# Changing a minibinder against a bacterial CN hydrolase domain-containing protein

The starting design is a helical minibinder of 70 residues. Its third helix, supported by the second, lies against a loop-rich patch of the target, a bacterial CN hydrolase domain-containing protein. All structures and binding effects here come from computation, not measurement.

Target sequence: MKKFKAAICQNRQTYDKERNILHVLDMIDEAASNNAELVILPEIFYYPYELPAMPMVQEENKETLSRLAEKARKLKIYLCTGSMAEVSKGKRYNRTYLINPSGKVILEYSKCHLFDVSFKTLHVSESAVFESGNKLAAVKTPLGTIGMLICYDIRFPEMARKLACGMGVEFLIVPAAFNTVTGPAHWDMVFRARAVENQIYVAAASPARKRNSTYKAYGHSMFIDPWGRVLGEANTTEKIIYAETNPKVLSDTRTRLPLLKHRRPEFYK

Starting design: FEEFLRALREALEDLARKDPDRGDYVKHQLHGETLANDDLTEEERHGILMVIYKAFDVAEEALDERDARQ

Here is the predicted structure of the unmutated complex.
């Protein structure tokens, strides 16, 4: 991997999809003007995570993807689109893309683990709205080998492990929208654990927290290095956060504590 | 039904501006009732939900304006 600057746009959302898209396009401009080579958007970046609303704000013709691809081309950056509610062959997916500096889509990922929970005040059935994906996503780039997961996927350590060990991922992008029920308890711990145990960079991208909504995102977007250090972190409000990768940190971490070399996969099943 | 949605929007947005805390409670109650109402078509449910979501934004703006004045 090379040394590069990445940005996460922790955007404030309204219940106006077009307004949100225009705002995020401006945030991408700001991130690029601050020398970000990779810009990352959150899960369902263009609308609050309101599952009943997804059919009304879904993407059917890839119009938003096309607008983001043109932005990446004009700015000469890598762009993780965050995720969108996208219809493909009559089925709806929670889907994210990685776009290169030429405006070409180089990676697509559909959320594999759908968020179905019912406890306390948290009642969510993502499987009522979305179909699950069934493929892991990684791509080699001049920046390094990049992988993608979405939100709930990160809670399954097998996913990040397969990307890191099986596909050589060095930088893991995770568009997310953890809520205020589980976020305080799990957000920091889970994302940092995935970075430490796999000795990779992790970018956890959340929208800002909205006061007047039924689903409240946790916020606290962050970058984590292979040693588990938090390189940059937001609070609950709108912000663009930045971090620089250091390939020496990656190599030194793996040399000093060779976790991946010491694995015994034949034993784990 | 369009006239019903227009009237609902005006009522919820007016309440959101005048009494944001009470309006928030009402919007959450109506949201839950709308999801649970099996007599609504999917189109009718979606229409009502979009009105409720817009009223959440109006409340947010009203609170932002109040905070800026204090």
């Amino acid at each position: 991997m090379k040394k590069f600057k990445a940005a996460i746009c922790q955007n404030r959302q309204t219940y106006d999809k077009e307004r949100n898209i225009l705002h995020v396009l401006d945030m991408i401009d700001e991130a690029a003007s601050n020398n970000a080579e990779l810009v990352i958007l959150p899960e369902i970046f263009y609308y609050p995570y309101e599952l009943p609303a997804m059919p009304m704000v879904q993407e059917e013709n890839k119009e938003t993807l096309s607008r983001l691809a043109e932005k990446a081309r004009k700015l000469k950056i890598y762009l993780c689109t965050g995720s969108m509610a996208e219809v493909s062959k009559g089925k709806r997916y929670n889907r994210t893309y990685l776009i290169n500096p030429s405006g070409k889509v180089i990676l697509e990922y559909s959320k594999c683990h759908l968020f179905d929970v019912s406890f306390k005040t948290l009642h969510v059935s993502e499987s009522a709205v979305f179909e699950s994906g069934n493929k892991l996503a990684a791509v080699k780039t001049p920046l390094g080998t990049i992988g993608m997961l979405i939100c709930y996927d990160i809670r399954f350590p097998e996913m990040a492990r397969k990307l890191a060990c099986g596909m050589g991922v060095e930088f893991l992008i995770v568009p997310a929208a953890f809520n205020t029920v589980t976020g305080p308890a799990h957000w920091d711990m889970v994302f940092r654990a995935r970075a430490v145990e796999n000795q990779i960079y992790v970018a956890a991208a959340s929208p800002a927290r909205k006061r007047n909504s039924t689903y409240k995102a946790y916020g606290h977007s962050m970058f984590i290095d292979p040693w588990g250090r938090v390189l940059g972190e937001a609070n609950t409000t709108e912000k663009i956060i930045y971090a620089e990768t250091n390939p020496k940190v990656l190599s030194d971490t793996r040399t000093r504590l060779p976790l991946l070399k010491h694995r015994r996969p034949e034993f784990y099943k | 039904f369009e006239e019903f949605l227009r009237a609902l929007r005006e009522a919820l947005e007016d309440l959101a501006r005048k009494d944001p805390d009470r309006g928030d409670y009402v919007k959450h109650q109506l949201h839950g009732e709308t999801l649970a109402n099996d007599d609504l078509t999917e189109e009718e449910r979606h229409g009502i939900l979009m009105v409720i979501y817009k009223a959440f934004d109006v409340a947010e703006e009203a609170l932002d304006e109040r905070d800026a004045r204090q």

Target residues are always labelled as such; all others belong to the binder. On helix 3, Tyr53 and Phe56 rest against target Tyr15, while Asp57, Glu60, Asp64 and Asp67 form an acidic stripe facing target Arg12, Lys210 and Arg211. His46 and Met50 touch target Met56. From helix 2, His28 and His31 meet target Thr214, and Leu35 meets target Pro52.

Each round is made from, and compared with, the baseline: the best design so far.

## Round 1: D57E

Problem: Should D57E be considered a gain-of-binding variant?

Solution: No, it is predicted to lose a great deal of binding. Asp57 lies against target Thr14 and Tyr15, hydrogen-bonds to the latter's backbone and pairs with target Lys210. With glutamate, the binder cannot be placed reliably. The charge is unchanged, so the extra methylene probably pushes the carboxylate out of position.

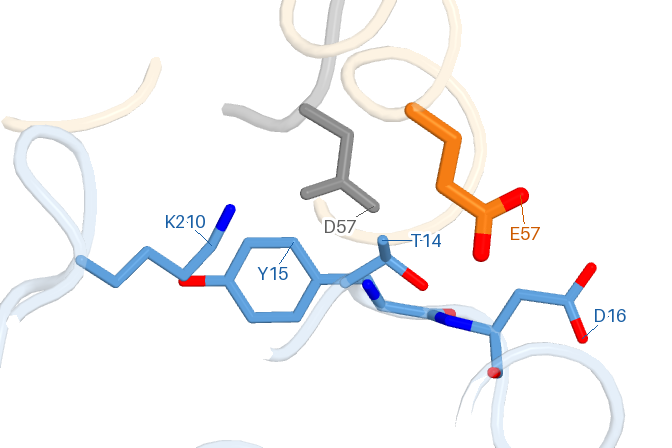
D57E beside target Thr14, Tyr15 and Lys210, with the old side chain gray, the new one orange and target residues blue. Only one of the repeated predictions is pictured each time, with dashes for its possible hydrogen bonds; the text goes by what most predictions agree on, which may be fewer bonds.

## Round 2: D24E/H46Y/F56D/D64N

Problem: Predict the consequence of D24E/H46Y/F56D/D64N for target engagement.

Solution: Weaker engagement is expected. Asp56 loses the phenyl ring's contacts with target Ser213 and Thr214, and Asn64 trades salt bridges to target Arg12 and Arg211 for a hydrogen bond to the latter. Tyr46 additionally reaches target Pro55, while Glu24 only grazes the surface. Lost packing and charge pairing plausibly outweigh the additions.

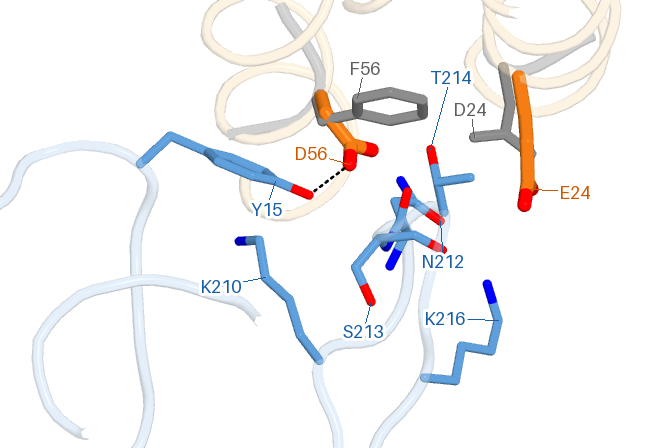
F56D and D24E near target Tyr15, Asn212 and Thr214.

## Round 3: L63Q

Problem: Does L63Q strengthen how the binder holds onto the target?

Solution: Yes, predicted binding is far stronger, and this becomes the baseline. Both side chains lean on target Arg211 from late in helix 3, and Tyr53 loses its touch on target Ala53, so the contacts do not explain the gain. An amide may suit these charged surroundings better than hydrophobic leucine.

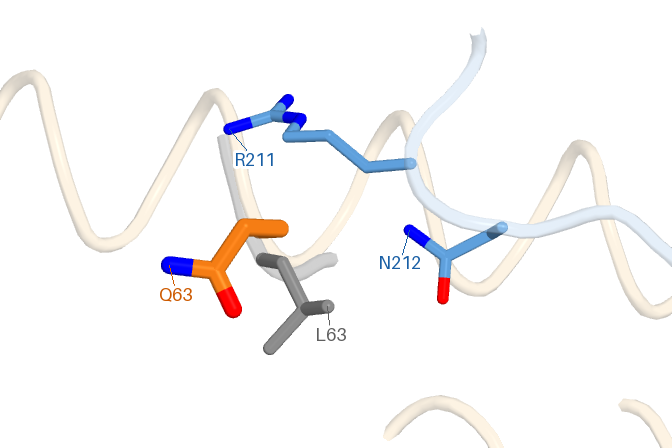
L63Q beside target Arg211 and Asn212.

## Round 4: F56Q/D57R/A59E

Problem: Tighter or looser binding after F56Q/D57R/A59E?

Solution: Much looser, by prediction, with no dependable binding position. The changes remove the ring spanning target Tyr15 and Thr214, put a positive charge where Asp57 pairs with target Lys210, and enlarge Ala59 beside target Asn212. Any of these could contribute.

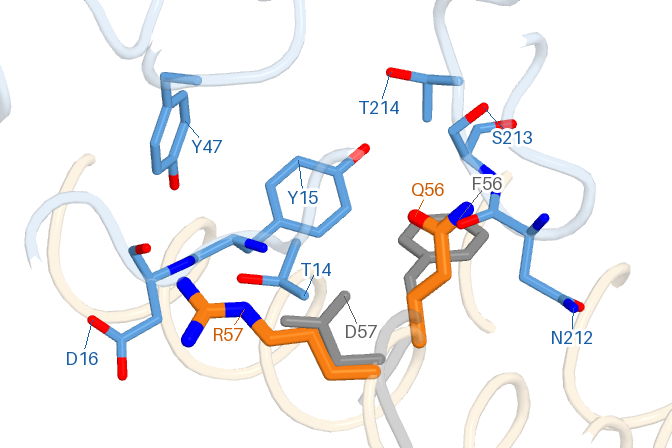
F56Q and D57R, laid onto the baseline's pose, near target Thr14, Tyr15 and Asn212.

## Round 5: H28F/Y53F/F56Y/A59E

Problem: With H28F/Y53F/F56Y/A59E, is binding to the target tightened or loosened?

Solution: Greatly loosened, by the look of the prediction. Phe28 gives up histidine's faint contact with target Ser213 and Thr214, but Phe53, Tyr56 and Glu59 keep their predecessors' partners. The contacts leave so large a drop unexplained.

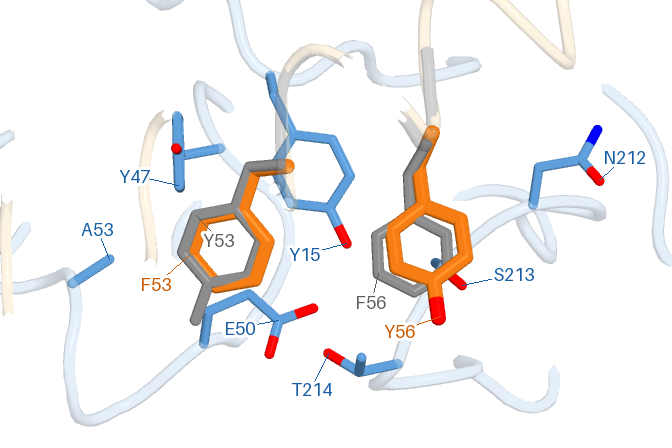
Y53F and F56Y near target Tyr15, Glu50 and Asn212.

## Round 6: Y53F

Problem: Quick sanity check on Y53F: gain, loss, or wash?

Solution: A large predicted loss. Tyr53 sits against target Tyr15 and Glu50, and removing only its hydroxyl leaves the binder's placement uncertain. That suggests a polar role for the hydroxyl, although no hydrogen bond appears among its contacts. This change may also account for some of the previous round's loss.

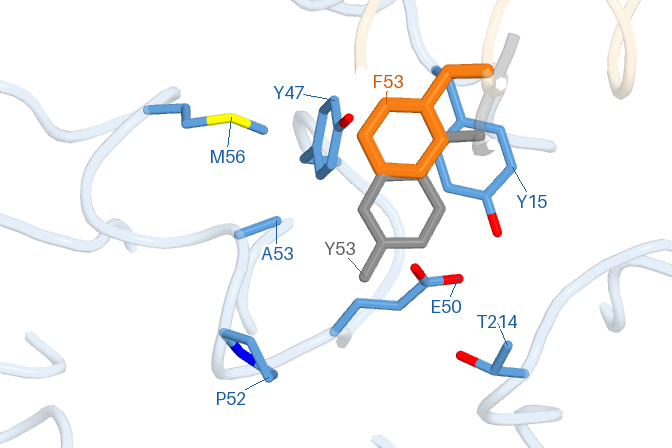
Y53F among target Tyr15, Tyr47 and Glu50.

## Round 7: H46Y/D57K/E60T

Problem: Should H46Y/D57K/E60T be considered a gain-of-binding variant?

Solution: No, computed binding falls sharply, and no convincing complex emerges. Lys57 may repel target Lys210, and threonine cannot reproduce Glu60's salt bridges with target Arg12 and Arg211. Any effect of Tyr46, at the position facing target Met56, cannot be separated out.

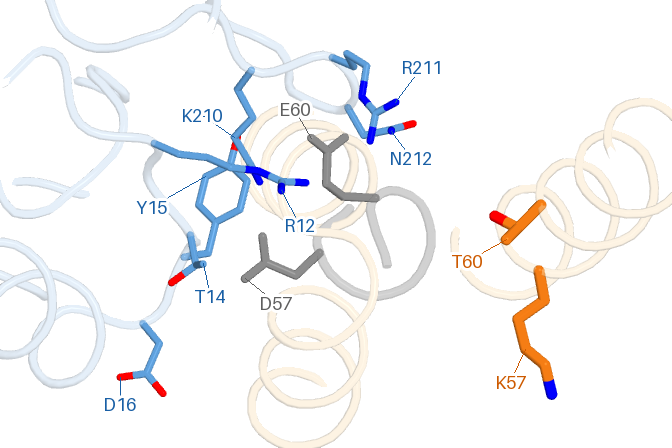
E60T and D57K, laid onto the baseline's pose, near target Arg12, Lys210 and Arg211.

## Round 8: V26T/H28Q/G32D/T41S

Problem: Predict the consequence of V26T/H28Q/G32D/T41S for target engagement.

Solution: Far weaker engagement is predicted, with no settled placement. In the baseline, His28 only brushes target Ser213 and Thr214, and the other three make no lasting contact, so direct contacts explain little. The changes may disturb helix 2 or the loop after it.

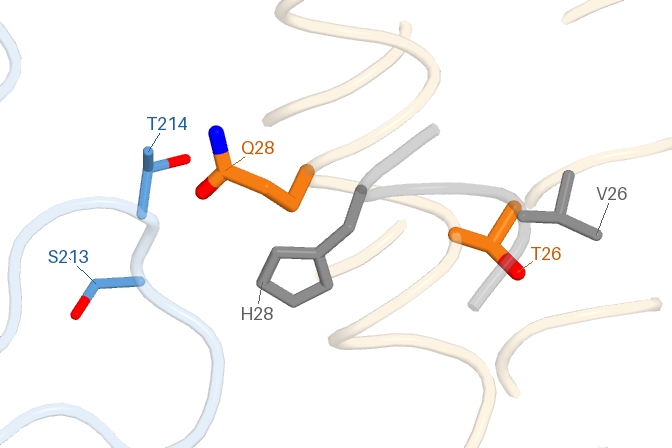
H28Q and V26T, shown with target Ser213 and Thr214.

## Round 9: Y53Q/D64Y/D67N

Problem: Does Y53Q/D64Y/D67N strengthen the binder's hold?

Solution: No, modelled binding gets much weaker, and the docking is unreliable. The ring against target Tyr15 and Glu50 disappears, along with two acids that pair with target Arg211. Lost packing and lost charge are both plausible causes.

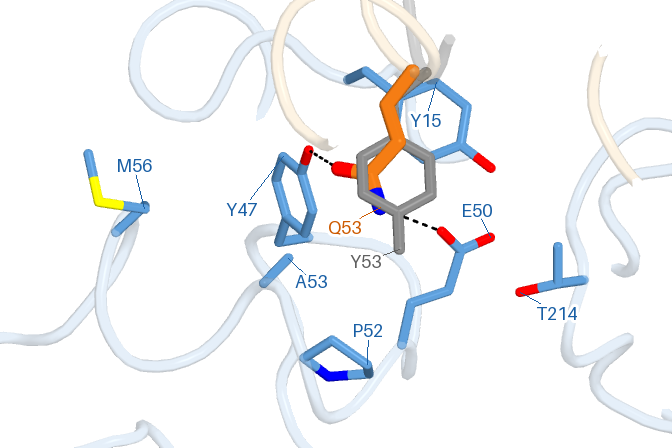
Y53Q among target Tyr15, Tyr47 and Glu50.

## Round 10: H28Q/G32D/H46M/D64E

Problem: Tighter or looser binding after H28Q/G32D/H46M/D64E?

Solution: Looser, as computed. Gln28 rests on target Thr214, Met46 stays on target Met56, and Asp32 finds no steady partner. Glu64 keeps the salt bridge to target Arg12 but loses target Arg211, and neighbouring Glu60 loses its bridges to both. The thinner charge network may be responsible, despite new contacts from Asp24 to target Asn212.

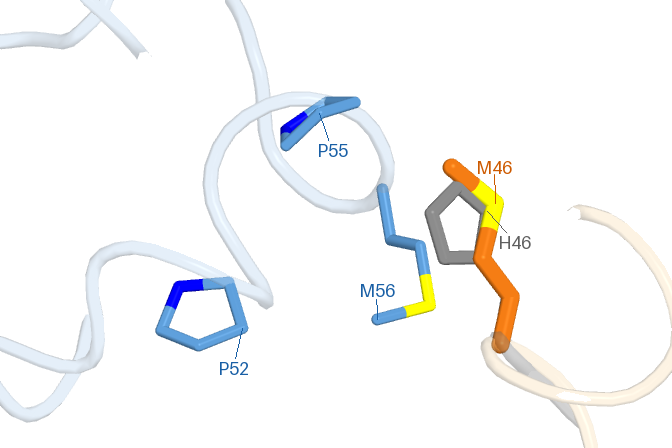
H46M near target Pro52, Pro55 and Met56.

## Round 11: M50K/D57Y/Q63F

Problem: With M50K/D57Y/Q63F, is binding tightened or loosened?

Solution: Loosened severely in the prediction, which finds no trustworthy fit. Bulky tyrosine replaces the aspartate paired with target Lys210, a charge replaces methionine against target Met56, and position 63 turns hydrophobic again beside target Arg211. Each looks unfavorable, but none is tested alone.

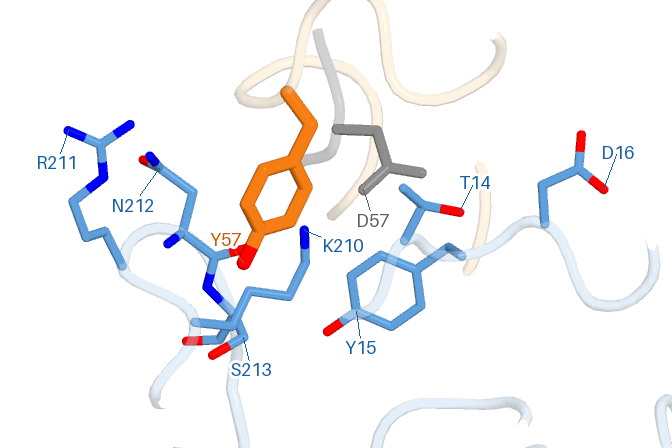
D57Y, laid onto the baseline's pose, near target Thr14, Tyr15 and Lys210.

## Round 12: H28R/D57N/E60Y/D67A

Problem: Quick check on H28R/D57N/E60Y/D67A: gain, loss, or wash?

Solution: A heavy computed loss, with the binder's position unresolved. Three acids that pair with target Arg12, Lys210 or Arg211 are removed, and Arg28 adds positive charge. Attraction to this basic patch probably suffers.

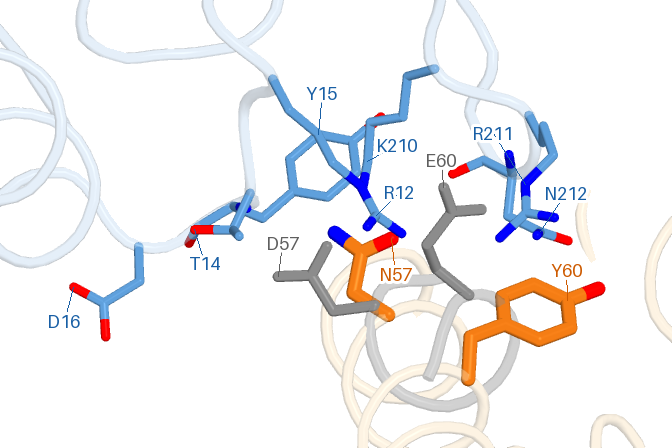
E60Y and D57N, laid onto the baseline's pose, near target Arg12, Lys210 and Arg211.

## Round 13: Y53H/F56L/E61L

Problem: Should Y53H/F56L/E61L count as a gain-of-binding variant?

Solution: No, it is expected to bind far less well, and it has no clear seat on the target. Both rings against target Tyr15 give way to smaller side chains, which may fill the space poorly. Leucine also cannot keep the baseline's salt bridge from Glu61 to target Arg19.

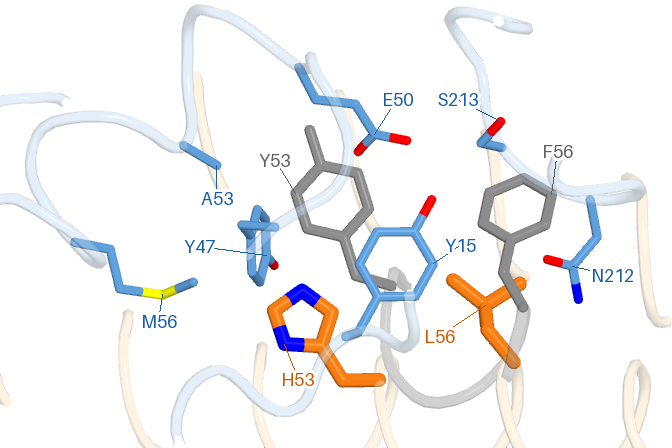
Y53H and F56L near target Tyr15, Glu50 and Asn212.

## Round 14: H46Q/Y53F/D64N

Problem: Predict the consequence of H46Q/Y53F/D64N for target engagement.

Solution: Much weaker engagement is predicted, without a credible bound arrangement. Y53F alone does similar damage, so it may suffice here. Whether neutralizing Asp64, the partner of target Arg12 and Arg211, or replacing His46 beside target Met56 adds harm is unclear.

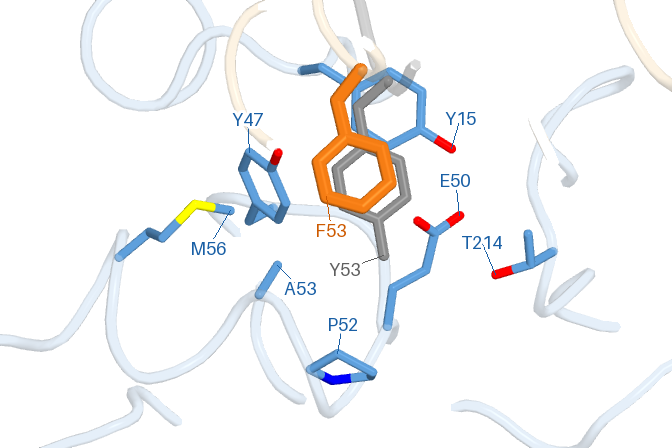
Y53F with target Tyr15, Glu50 and Met56.

## Round 15: L35A/L49T/E60D/E61A

Problem: Does L35A/L49T/E60D/E61A strengthen how the binder holds on?

Solution: No, predicted binding gets far weaker, and the complex is poorly defined. The leucines touching target Pro52 and Met56 shrink, the acid facing target Arg12 and Arg211 shortens, and the acid paired with target Arg19 is removed. This round cannot apportion the loss among them.

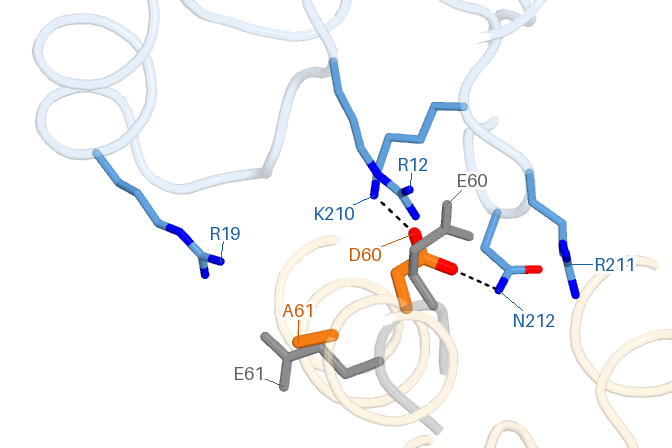
E60D and E61A near target Arg12, Arg19 and Arg211.

## Round 16: L35V/H46N/E60D

Problem: Tighter or looser binding after L35V/H46N/E60D?

Solution: Tighter, as modelled, and all three changes join L63Q in the baseline. Val35 and Asn46 keep the contacts with target Pro52 and Met56. The shorter Asp60 switches its charge pairing from target Arg12 and Arg211 to target Lys210, still hydrogen-bonding to target Asn212, and Tyr53 regains target Ala53.

The new pairing may help, though no change is isolated. Since E60D is tolerated here, the previous round's loss likely involves its companion changes.

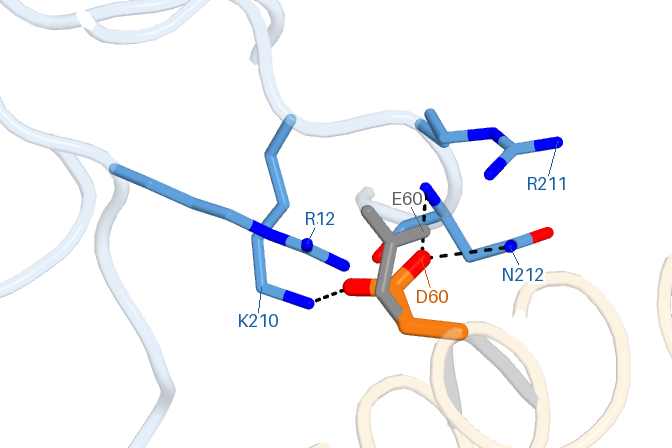
E60D among target Arg12, Lys210, Arg211 and Asn212.

## Round 17: G23A/D24N/K27A/G32A

Problem: With G23A/D24N/K27A/G32A, is binding tightened or loosened?

Solution: Tightened, according to the prediction, and all four helix 2 changes are kept. Asn24 settles against target Asn212, which Asp24 only skims, while Asp60 stops packing there but keeps its hydrogen bonds. Positions 23, 27 and 32 have no steady target contact before or after. Alanine favors helices more than glycine does, so a firmer helix may contribute.

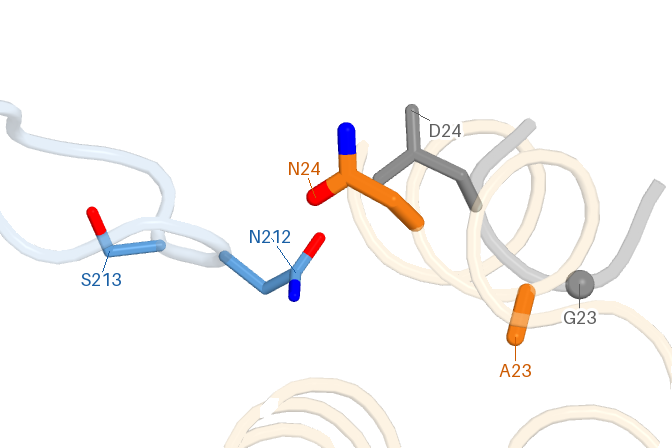
D24N and G23A, shown with target Asn212 and Ser213.

## The resulting design

The best design is the round 17 variant, carrying G23A/D24N/K27A/G32A/L35V/H46N/E60D/L63Q. It is predicted to bind far better than the start, with a confidently modelled interface in which Gln63 also hydrogen-bonds to target Asn212.

Final design: FEEFLRALREALEDLARKDPDRANYVAHQLHAETVANDDLTEEERNGILMVIYKAFDVADEAQDERDARQ

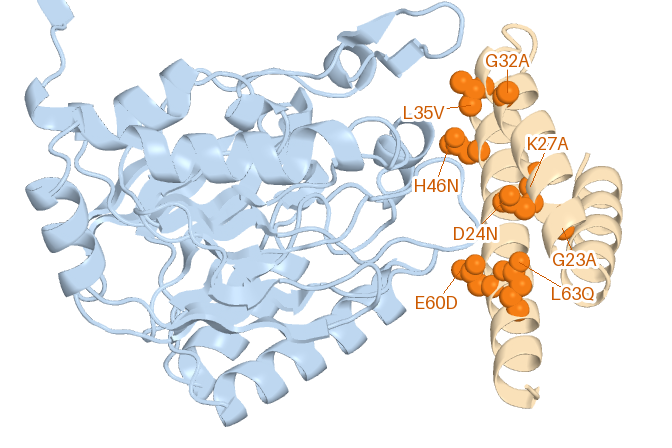
The whole final complex, with the target pale blue, the binder pale orange and side chains that differ from the start as orange spheres.

## What this target wants from a binder

The predictions favor a helix that sets aromatic rings against target Tyr15 and acids along target Arg12, Lys210 and Arg211. Single changes give the clearest evidence: tyrosine over phenylalanine at binder position 53, aspartate over glutamate at 57, and glutamine over leucine at 63.

Combined changes suggest, less firmly, keeping Phe56 against the target's Asn212 to Thr214 loop, an acid at 60, and aspartates at 64 and 67. The edges appear more adaptable, accepting Val35, Asn46, and Asn24 with added alanines in helix 2.

The predictions disfavor designs that neutralize or reverse the acidic stripe or shrink the aromatic pair. Even conservative changes call for caution at the center, where one added methylene at 57 or one missing hydroxyl at 53 brings a large predicted loss.